What an antibody needs at one face of a LysR family transcriptional regulator

The target is a LysR family transcriptional regulator from Bacteria, possibly one domain of it: MSENIPTIRLNLWLETADGLYFGLGRAMLLANIQKCGSLRKAADEMGMSYRAAWGKIKKCEEIIGMKLIYQSGSKSEGYRLTDAGKLFMESYFAWFDHVEKEALKKARELMPVMVRSYKEAVE
The starting antibody, with residues numbered sequentially along each of VH and VL, is: VH: EVQLQESGPGLVKPSQSLSLTCTVTGYSITKIYFWNWLRQLPGNKLEWMGYITSLGYITYNPSLKRRISITRDTSKNQFFLQLNSVTTEDTATYYCARGDLFPPAAMSYWGQGTSVTVSS VL: DIQMTQTTSSLSASLGDRVTISCRASQDVEKFVNWYQQKPDGTVKLLIYYASRLHSGVPSRFSGSGSGTDYSLTISNLDQDDIATYFCQQYDTDIYTFGGGTKLEIK

Folding the sequences together gives this model.
């Protein structure tokens, strides 16, 4: 019965005329790099190849003009976040969480059905 | 408008500590930015000394690591530089600067600079 | 440390000229290069970020270019207000380094 209650889902991103600037996918990739200490493990966690993950981060760096990851130590798999990468990631999730709370509040106020959060749906 | 102003003593004796204050107006230092200290040595040599982020992360130039401390007082909207065991080679003009993430650039707002002489 | 080298320490030009100031990094810095203007009174302004992007409020006669280890700042239609020293700075690492500066004088 609880699995029949609609769950609010949000997609929140910044873009320019040239396309995606920063969004949930990039933020989640940075979060997994921080969690795993490795770009390869982060890519595995997200179900993408190392090359795809690396390419997404490097394109993101090019678009925003800021270095987001650096190679820790001597080898290609030892990536960590720069301070800018941490700030982008943490700011994005704080922004997303705030918007999600307000969106859920308004959905419960305005929609003619019960609505639950994504967190409530997966817990 | 964001403004940064350096303040502190203009003369410091060798082996003592140099302490400077950056007073920020027009913007909270707890917002998402990098709060930098820099200096300009004789011969136009600009040297980045370190920063403290809005979240309190600190990074120092390794050349100064054992002597430098950067702190902040968010209630006064100020951040501070302390450089210990100074020598005449620390004579410079000292700047504070805000490093931006939007646009993603290093230092878009600088103070006017304050001259510090290390001399007996 | 990544070294940034501006081999030209002083440059003299006429009003209306187009000048180019060069900066070389000791390794590939992936376009993570800023350009700053320091006026004679010591005030510093950001001109260009990410090698070629114009900072807000900067006249379009300023432009930047480069990749890899080689970067340049171009000033077109020189104005009296452009008398300054120009610095490149890399941010490819969290340890920022500057070029030695290029002083621009108007004859």
């Amino acid at each position: 019965m609880s699995e029949n209650i609609p769950t609010i889902r949000l997609n929140l991103w910044l873009e320019t005329a040239d396309g995606l600037y920063f969004g949930l996918g990039r933020a989640m990739l940075l979060a997994n790099i921080q969690k795993c200490g490795s770009l390869r493990k982060a890519a595995d966690e997200m179900g993408m190849s190392y090359r795809a993950a690396w390419g997404k981060i490097k394109k993101c760096e090019e678009i925003i003009g800021m270095k987001l990851i650096y190679q820790s130590g001597s080898k290609s798999e030892g990536y960590r976040l720069t301070d800018a990468g941490k700030l982008f990631m943490e700011s994005y999730f704080a922004w997303f969480d705030h918007v999600e709370k307000e969106a859920l509040k308004k959905a419960r106020e305005l929609m003619p059905v019960m609505v639950r959060s994504y967190k409530e749906a997966v817990e | 408008e964001v403004q940064l102003q350096e303040s502190g003593p203009g003369l410091v004796k060798p082996s003592q500590s140099l302490s400077l204050t950056c007073t920020v107006t027009g913007y909270s230092i707890t917002k998402i930015y990098f709060w930098n200290w820099l200096r300009q040595l004789p011969g136009n040599k600009l040297e980045w000394m370190g920063y403290i982020t809005s979240l309190g992360y600190i990074t120092y130039n390794p050349s100064l690591k054992r002597r430098i401390s950067i702190t902040r007082d968010t209630s006064k909207n100020q951040f501070f530089l302390q450089l210990n065991s100074v020598t005449t080679e620390d004579t410079a003009t000292y700047y504070c600067a805000r490093g931006d993430l939007f646009p993603p650039a290093a230092m878009s707002y600088w103070g006017q600079g304050t001259s510090v002489t290390v001399s007996s | 440390d990544i070294q940034m080298t501006q081999t030209t320490s002083s440059l003299s030009a006429s009003l209306g000229d187009r000048v180019t100031i060069s900066c070389r990094a000791s390794q590939d810095v992936e376009k993570f290069v800023n350009w700053y203007q320091q006026k004679p009174d010591g005030t510093v302004k950001l001109l260009i970020y990410y090698a070629s992007r114009l900072h807000s409020g900067v006249p379009s006669r300023f432009s930047g270019s480069g990749s890899g280890t080689d970067y340049s700042l171009t000033i077109s239609n020189l104005d009296q207000d452009d008398i300054a020293t120009y610095f490149c700075q890399q941010y490819d690492t969290d340890i920022y380094t500057f070029g030695g500066g290029t002083k621009l004088e108007i004859k």
The complexes discussed here are computed structures, and each verdict on binding is read from those models and the scores of their interfaces, not from a measurement.

Q: Start with VH L101, in CDR-H3, whose aliphatic side chain sits against the target's M66, L87 and F88. What is the expected effect of L101F on binding?
A: It is expected to diminish binding, so the starting design remains the current lead. The model no longer places F101 reliably against the target. Perhaps the larger, flat ring is a poor fit where leucine sits comfortably.

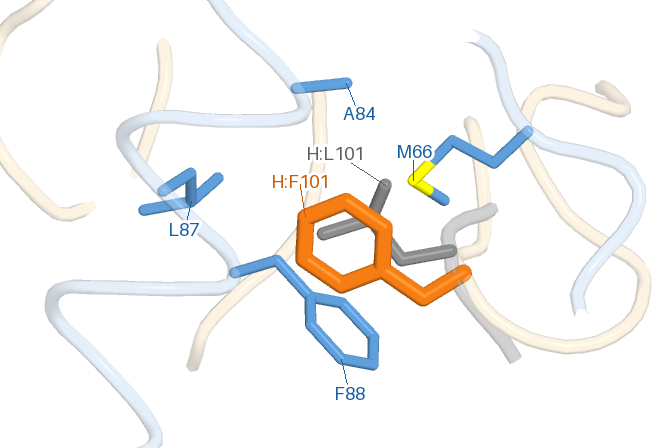
VH L101F near the target's M66, A84, L87 and F88, with the old side chain in gray, the new one in orange and the target's residues in blue. These views use one predicted model apiece and draw its polar contacts as dashes; some don't hold up in repeat predictions, and the text doesn't count them.

Q: Next door in CDR-H3, VH F102 lies against the target's Y21 and F88. Would the F102Y candidate be preferred over the current lead?
A: No; neither is predicted to bind better, and the lead stays. Y102 keeps only a slight touch on the target's Y21. The edit adds one hydroxyl to the ring, and that polar group may gain nothing beside aromatic neighbors.

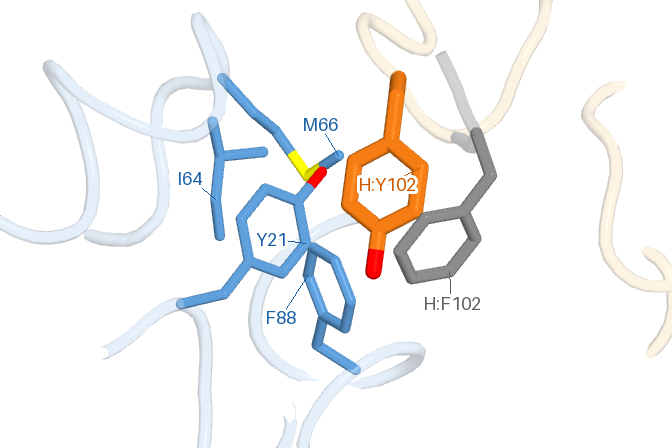
VH F102Y, drawn with the target's Y21, I64, M66 and F88.

Q: Now the light chain. VL F32, in CDR-L1, contacts the target's E61, G65, M66 and K67. Which way does the predicted affinity move with F32W?
A: Downward, and the candidate is set aside. W32 has no dependable position in the model. Tryptophan is bulkier than phenylalanine, so crowding is a reasonable guess, though only a guess.

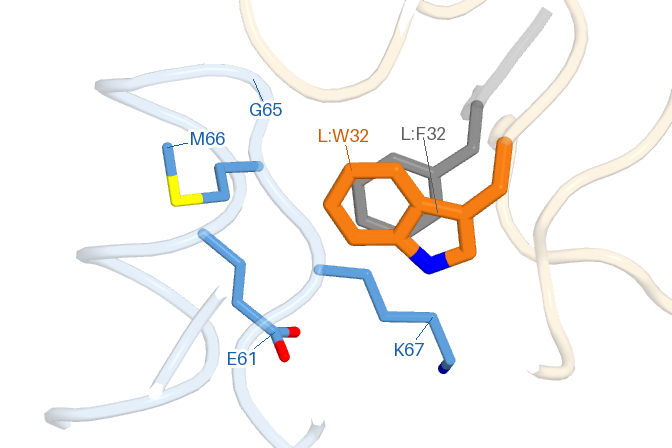
VL F32W beside the target's E61, G65, M66 and K67.

Q: VL D94, in CDR-L3, carries a negative charge close to another one, the target's D83. Does the D94I candidate hold on to the target more tightly?
A: Seemingly yes, by prediction, and D94I becomes part of the current lead. I94 now rests against the target's Y70, and the backbone of VL D92 gains a hydrogen bond to the target's K67. There are losses too: VH F102 leaves Y21 and F88, and VH P104 leaves I64. The likely reason for the net gain is that a repulsion between like charges is gone and a greasy contact has taken its place.

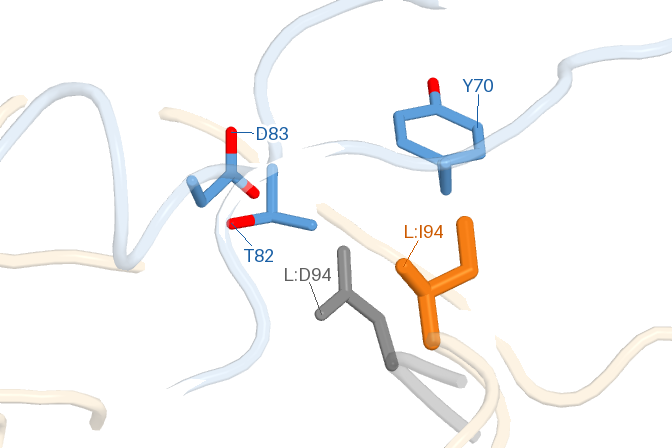
VL D94I with the target's Y70, T82 and D83.

Q: Return to VL F32, still touching the target's E61, G65, M66 and K67. Does F32Y, a smaller change than tryptophan, improve the predicted affinity?
A: No, the predicted affinity drops, and by a wide margin; F32 stays in the lead. Y32 keeps G65, M66 and K67 but loses E61. Elsewhere VL E30 gives up its salt bridge with the target's K58, as well as its unfavorable closeness to E61, and VH L101 comes away from M66, while VH L55 picks up E90. The added hydroxyl may be unwelcome in a spot that suits a plain phenyl ring.

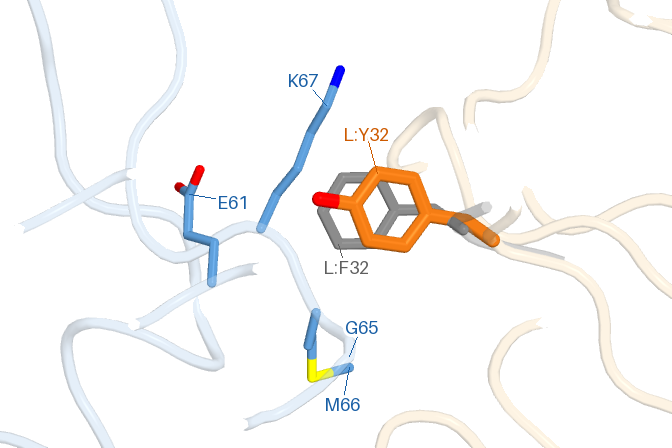
VL F32Y beside the target's E61, G65, M66 and K67.

Q: VH Y51, in CDR-H2, both hydrogen-bonds to the target's D83 and lies against it. What is the expected effect of Y51R, which sets a positive charge near that aspartate?
A: It is expected to diminish binding severely, so Y51 is kept. Opposite charges should attract, yet the model finds no trustworthy placement for R51. One inference is that charge alone does not replace what the tyrosine supplies, a polar group and an aromatic ring together.

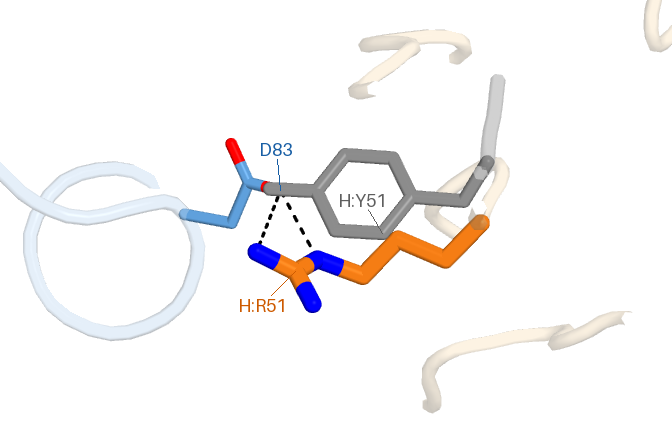
VH Y51R and the target's D83.

Q: VH Y57, also in CDR-H2, met the target's K86 and E90 in the starting model, but in the current lead it only grazes D83. Would Y57Q be preferred over that lead?
A: Yes, it is predicted to bind better, and Y57Q is carried forward together with D94I. Q57 settles firmly against the target's D83. A plausible reason is that the amide, polar and uncharged, is a more suitable neighbor for an aspartate than a large ring making little use of its position.

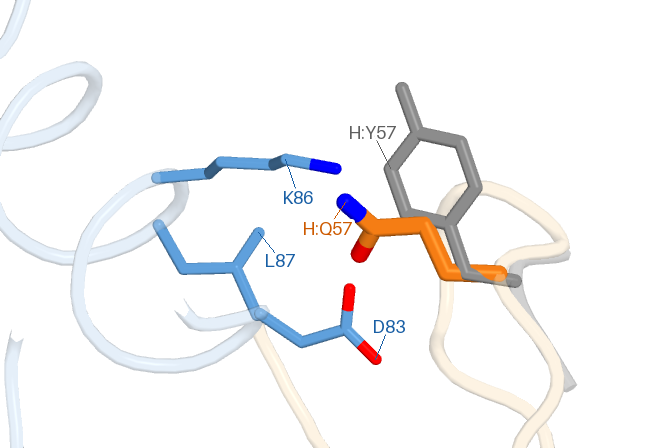
VH Y57Q with the target's D83, K86 and L87.

Q: VH K31, in CDR-H1, makes no steady contact with the target. Which way does the predicted affinity go with K31P?
A: Upward, and K31P joins the current lead. Yet P31 makes no steady contact either, so the contacts do not explain the gain. Proline does stiffen a backbone, and a steadier loop is one possibility, but nothing here shows it.

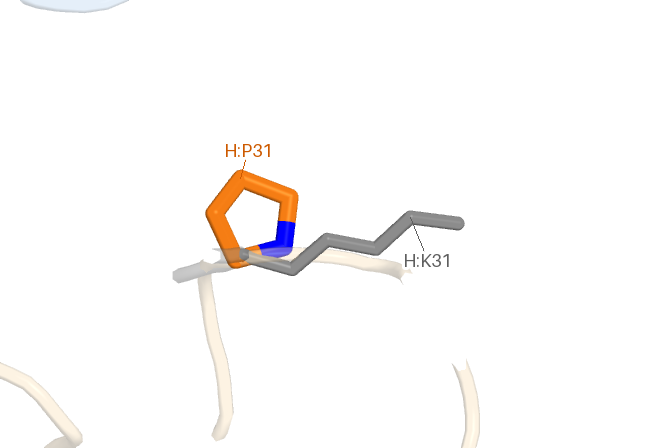
VH K31P, where no target residue is close enough to be drawn.

Q: VH L55, in CDR-H2, sits on the target's L87. Does the L55F candidate grip the target more tightly?
A: Seemingly not; its predicted grip stays similar, and the lead is unchanged. F55 rests on the same L87. One nonpolar side chain has replaced another, which probably leaves this contact much as it was.

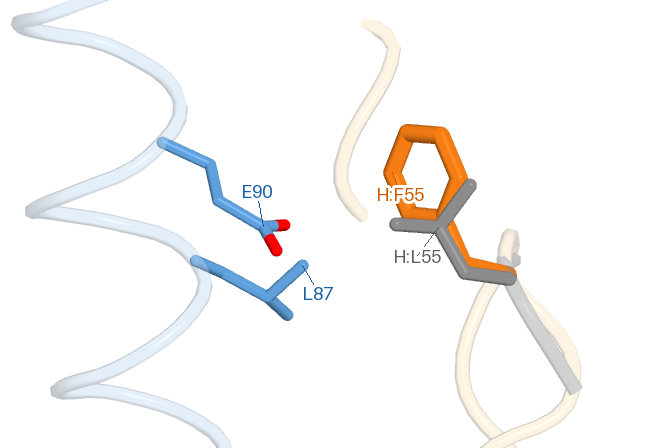
VH L55F with the target's L87 and E90.

Q: Take VH Y51 again, with its hydrogen bond to the target's D83 and its packing there. Does Y51T improve the predicted affinity?
A: No, it is predicted to fall sharply, and Y51 remains. Threonine keeps a hydroxyl but loses the ring and much of the reach, and the model cannot place T51 with confidence. A hydroxyl on a short side chain is probably not enough here.

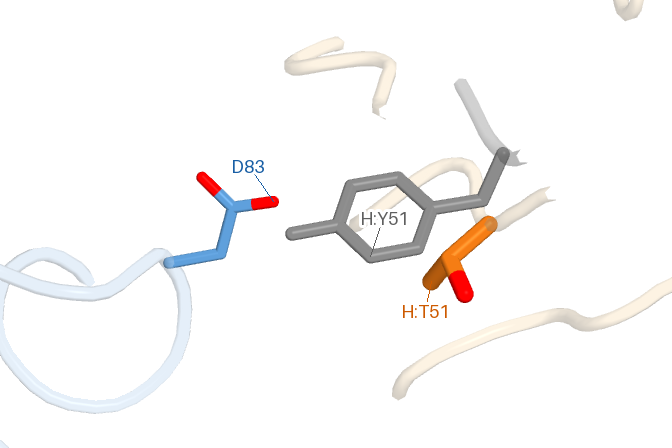
VH Y51T and the target's D83.

Q: What, then, of a side chain that is both polar and aromatic? What is the expected effect of Y51H, judged against the same tyrosine contacts with the target's D83?
A: It is expected to diminish binding, though less drastically than arginine or threonine, and the lead stands. H51 keeps the hydrogen bond to D83 but not the packing. VH T53 gains contacts with D83 and L87, which evidently do not make up the difference. Histidine's smaller ring may simply cover less of the aspartate.

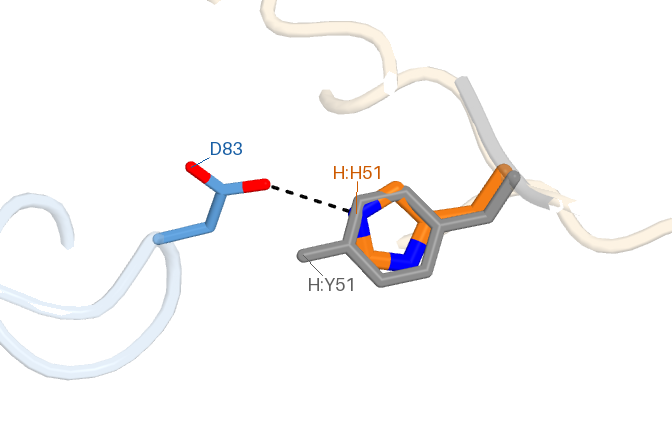
VH Y51H and the target's D83.

Q: VH P104, in CDR-H3, lies against the target's M66. Would P104I, which is also nonpolar, be preferred over the current lead?
A: No, the lead is predicted to bind much better. I104 merely brushes the target's I64 and G65 and loses M66. Nearby, VH F102 lets go of I64 and VL R53 loses its hydrogen bond to the backbone of I64, while VH T53 gains L87. Isoleucine is greasy enough, so the inference is that proline's compact, rigid shape matters here.

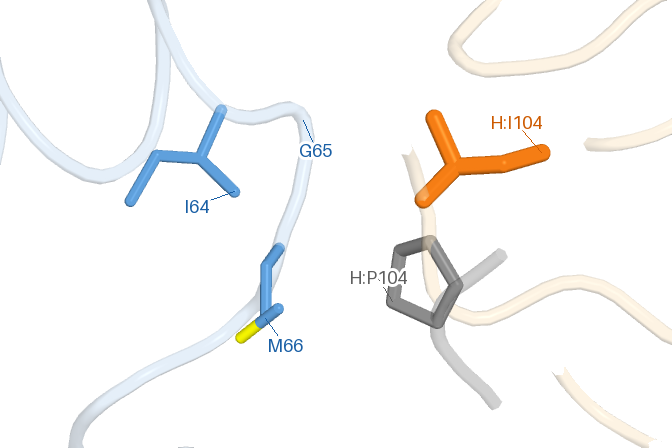
VH P104I beside the target's I64, G65 and M66.

Q: Back to VH L101, which in the current lead touches the target's M66, A84, L87 and F88. If phenylalanine is one extreme, alanine is the other: which way does the predicted affinity move with L101A?
A: Steeply downward, so L101 is retained. A101 has only a faint touch on M66 left. The small methyl group probably cannot fill the space that leucine occupies among these nonpolar neighbors.

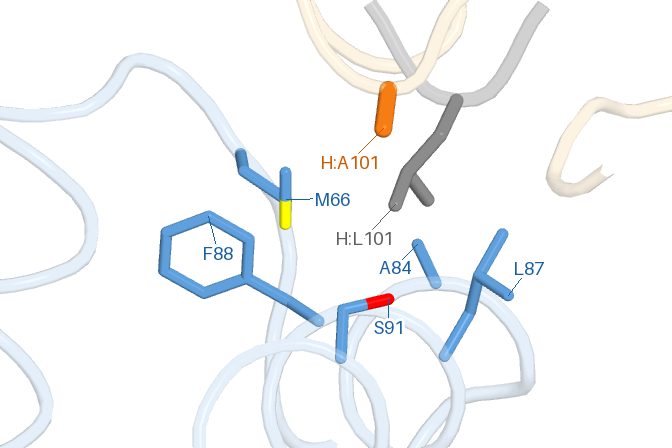
VH L101A with the target's M66, A84, L87, F88 and S91.

Q: And VH L55 once more, still resting on the target's L87. Does L55Y, with a ring and a hydroxyl, hold on more tightly?
A: Seemingly not; the predicted grip is about the same, and L55 stays. Y55 sits on L87 just as leucine does. This position appears to tolerate a ring, with or without a hydroxyl.

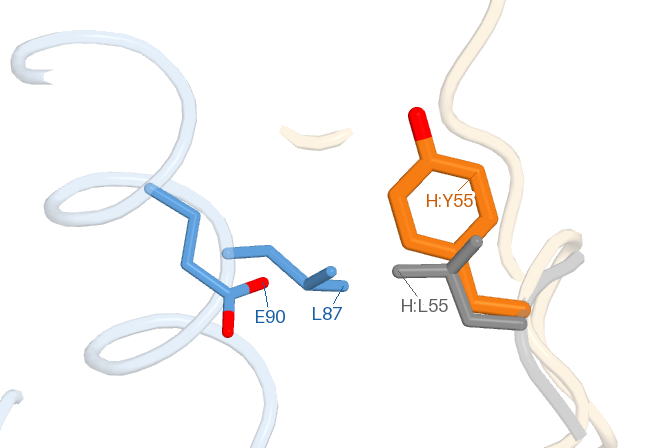
VH L55Y with the target's L87 and E90.

Q: VL Y50, in CDR-L2, lies against the target's E62 and G65. Does a larger aromatic, Y50W, improve the predicted affinity?
A: No, the predicted affinity drops, and the lead keeps its tyrosine. W50 touches the same E62 and G65, so the listed contacts do not account for the loss. Tryptophan's extra bulk is a possible cause.

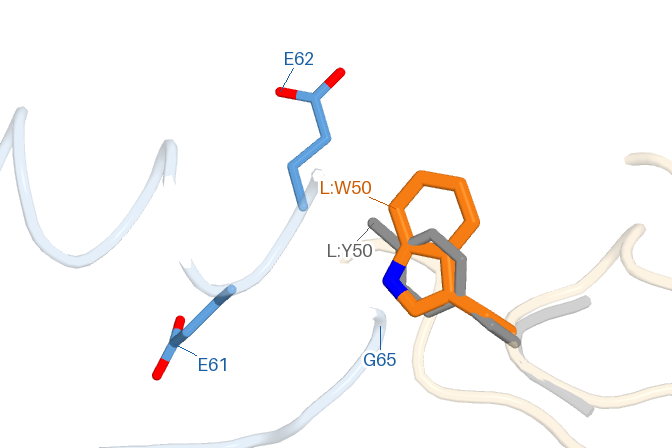
VL Y50W with the target's E61, E62 and G65.

Q: The target's E62 is negative, so a positive partner looks tempting. What is the expected effect of Y50R on the contacts that VL Y50 makes with E62 and G65?
A: Binding is expected to weaken greatly, and Y50 stays. R50 does form a salt bridge with E62, but it gives up G65. Around it, VL F32 loses E61, VL R53 loses its hydrogen bond to the backbone of E62, and VH F102 trades I64 for Y21; VH P104 gains I64 and VL E30 gains a salt bridge with K67. The new charge pair seems not to repay the loss of the ring and the reshuffling.

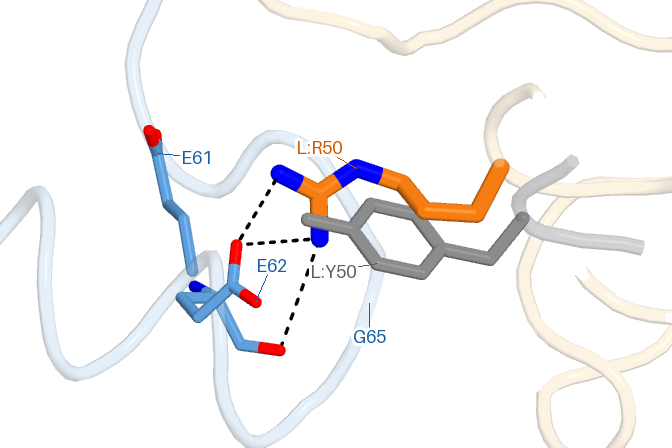
VL Y50R with the target's E61, E62 and G65.

Q: Last, a small polar residue in the same place. Would Y50S be preferred over the lead, whose VL Y50 covers the target's E62 and G65?
A: No, the lead is predicted to bind far better. The model gives S50 no convincing position. Serine is likely too small to cover what tyrosine covers.

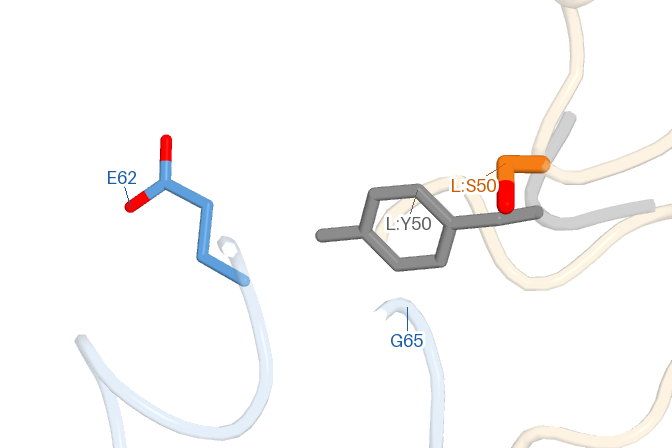
VL Y50S with the target's E62 and G65.

The best design overall is therefore the start with VL D94I, VH Y57Q and VH K31P, and it is predicted to bind far better than the start did: VH: EVQLQESGPGLVKPSQSLSLTCTVTGYSITPIYFWNWLRQLPGNKLEWMGYITSLGQITYNPSLKRRISITRDTSKNQFFLQLNSVTTEDTATYYCARGDLFPPAAMSYWGQGTSVTVSS VL: DIQMTQTTSSLSASLGDRVTISCRASQDVEKFVNWYQQKPDGTVKLLIYYASRLHSGVPSRFSGSGSGTDYSLTISNLDQDDIATYFCQQYDTIIYTFGGGTKLEIK

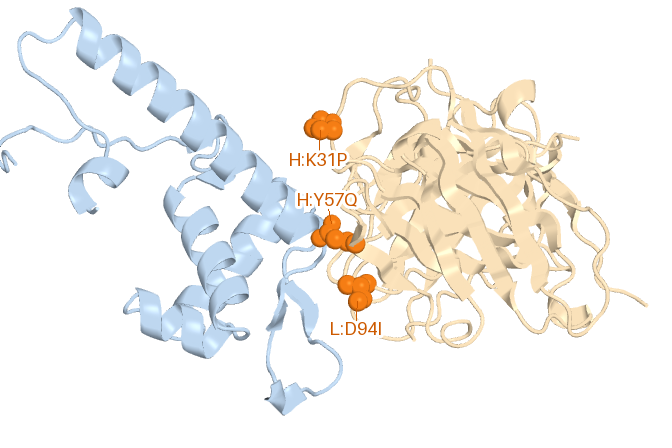
The whole final complex, with the target in pale blue, the binder in pale orange and the side chains that differ from the start as orange spheres.

What does this target want from a binder? The predictions favor a nonpolar side chain of middling size at VH L101, among the target's M66, A84, L87 and F88, since both a larger ring and a bare methyl fare worse. They favor proline at VH P104, with isoleucine the only alternative tried. Near the target's D83 they favor tyrosine at VH 51, where arginine, threonine and histidine all lose ground, and glutamine rather than tyrosine at VH 57. On the light chain, they favor an unadorned phenyl ring at VL F32 and a tyrosine at VL Y50, where more bulk, a positive charge and a small polar group all do worse. At VL 94, a nonpolar residue is preferred to an acid facing D83. VH L55 is forgiving, as is VH F102 toward tyrosine, though that was tried only in the starting design. The benefit of proline at VH 31 remains unexplained. What to avoid, then, is negative charge near D83, shrinking the side chains that fill the interface, and trusting a new salt bridge to pay for a lost aromatic contact.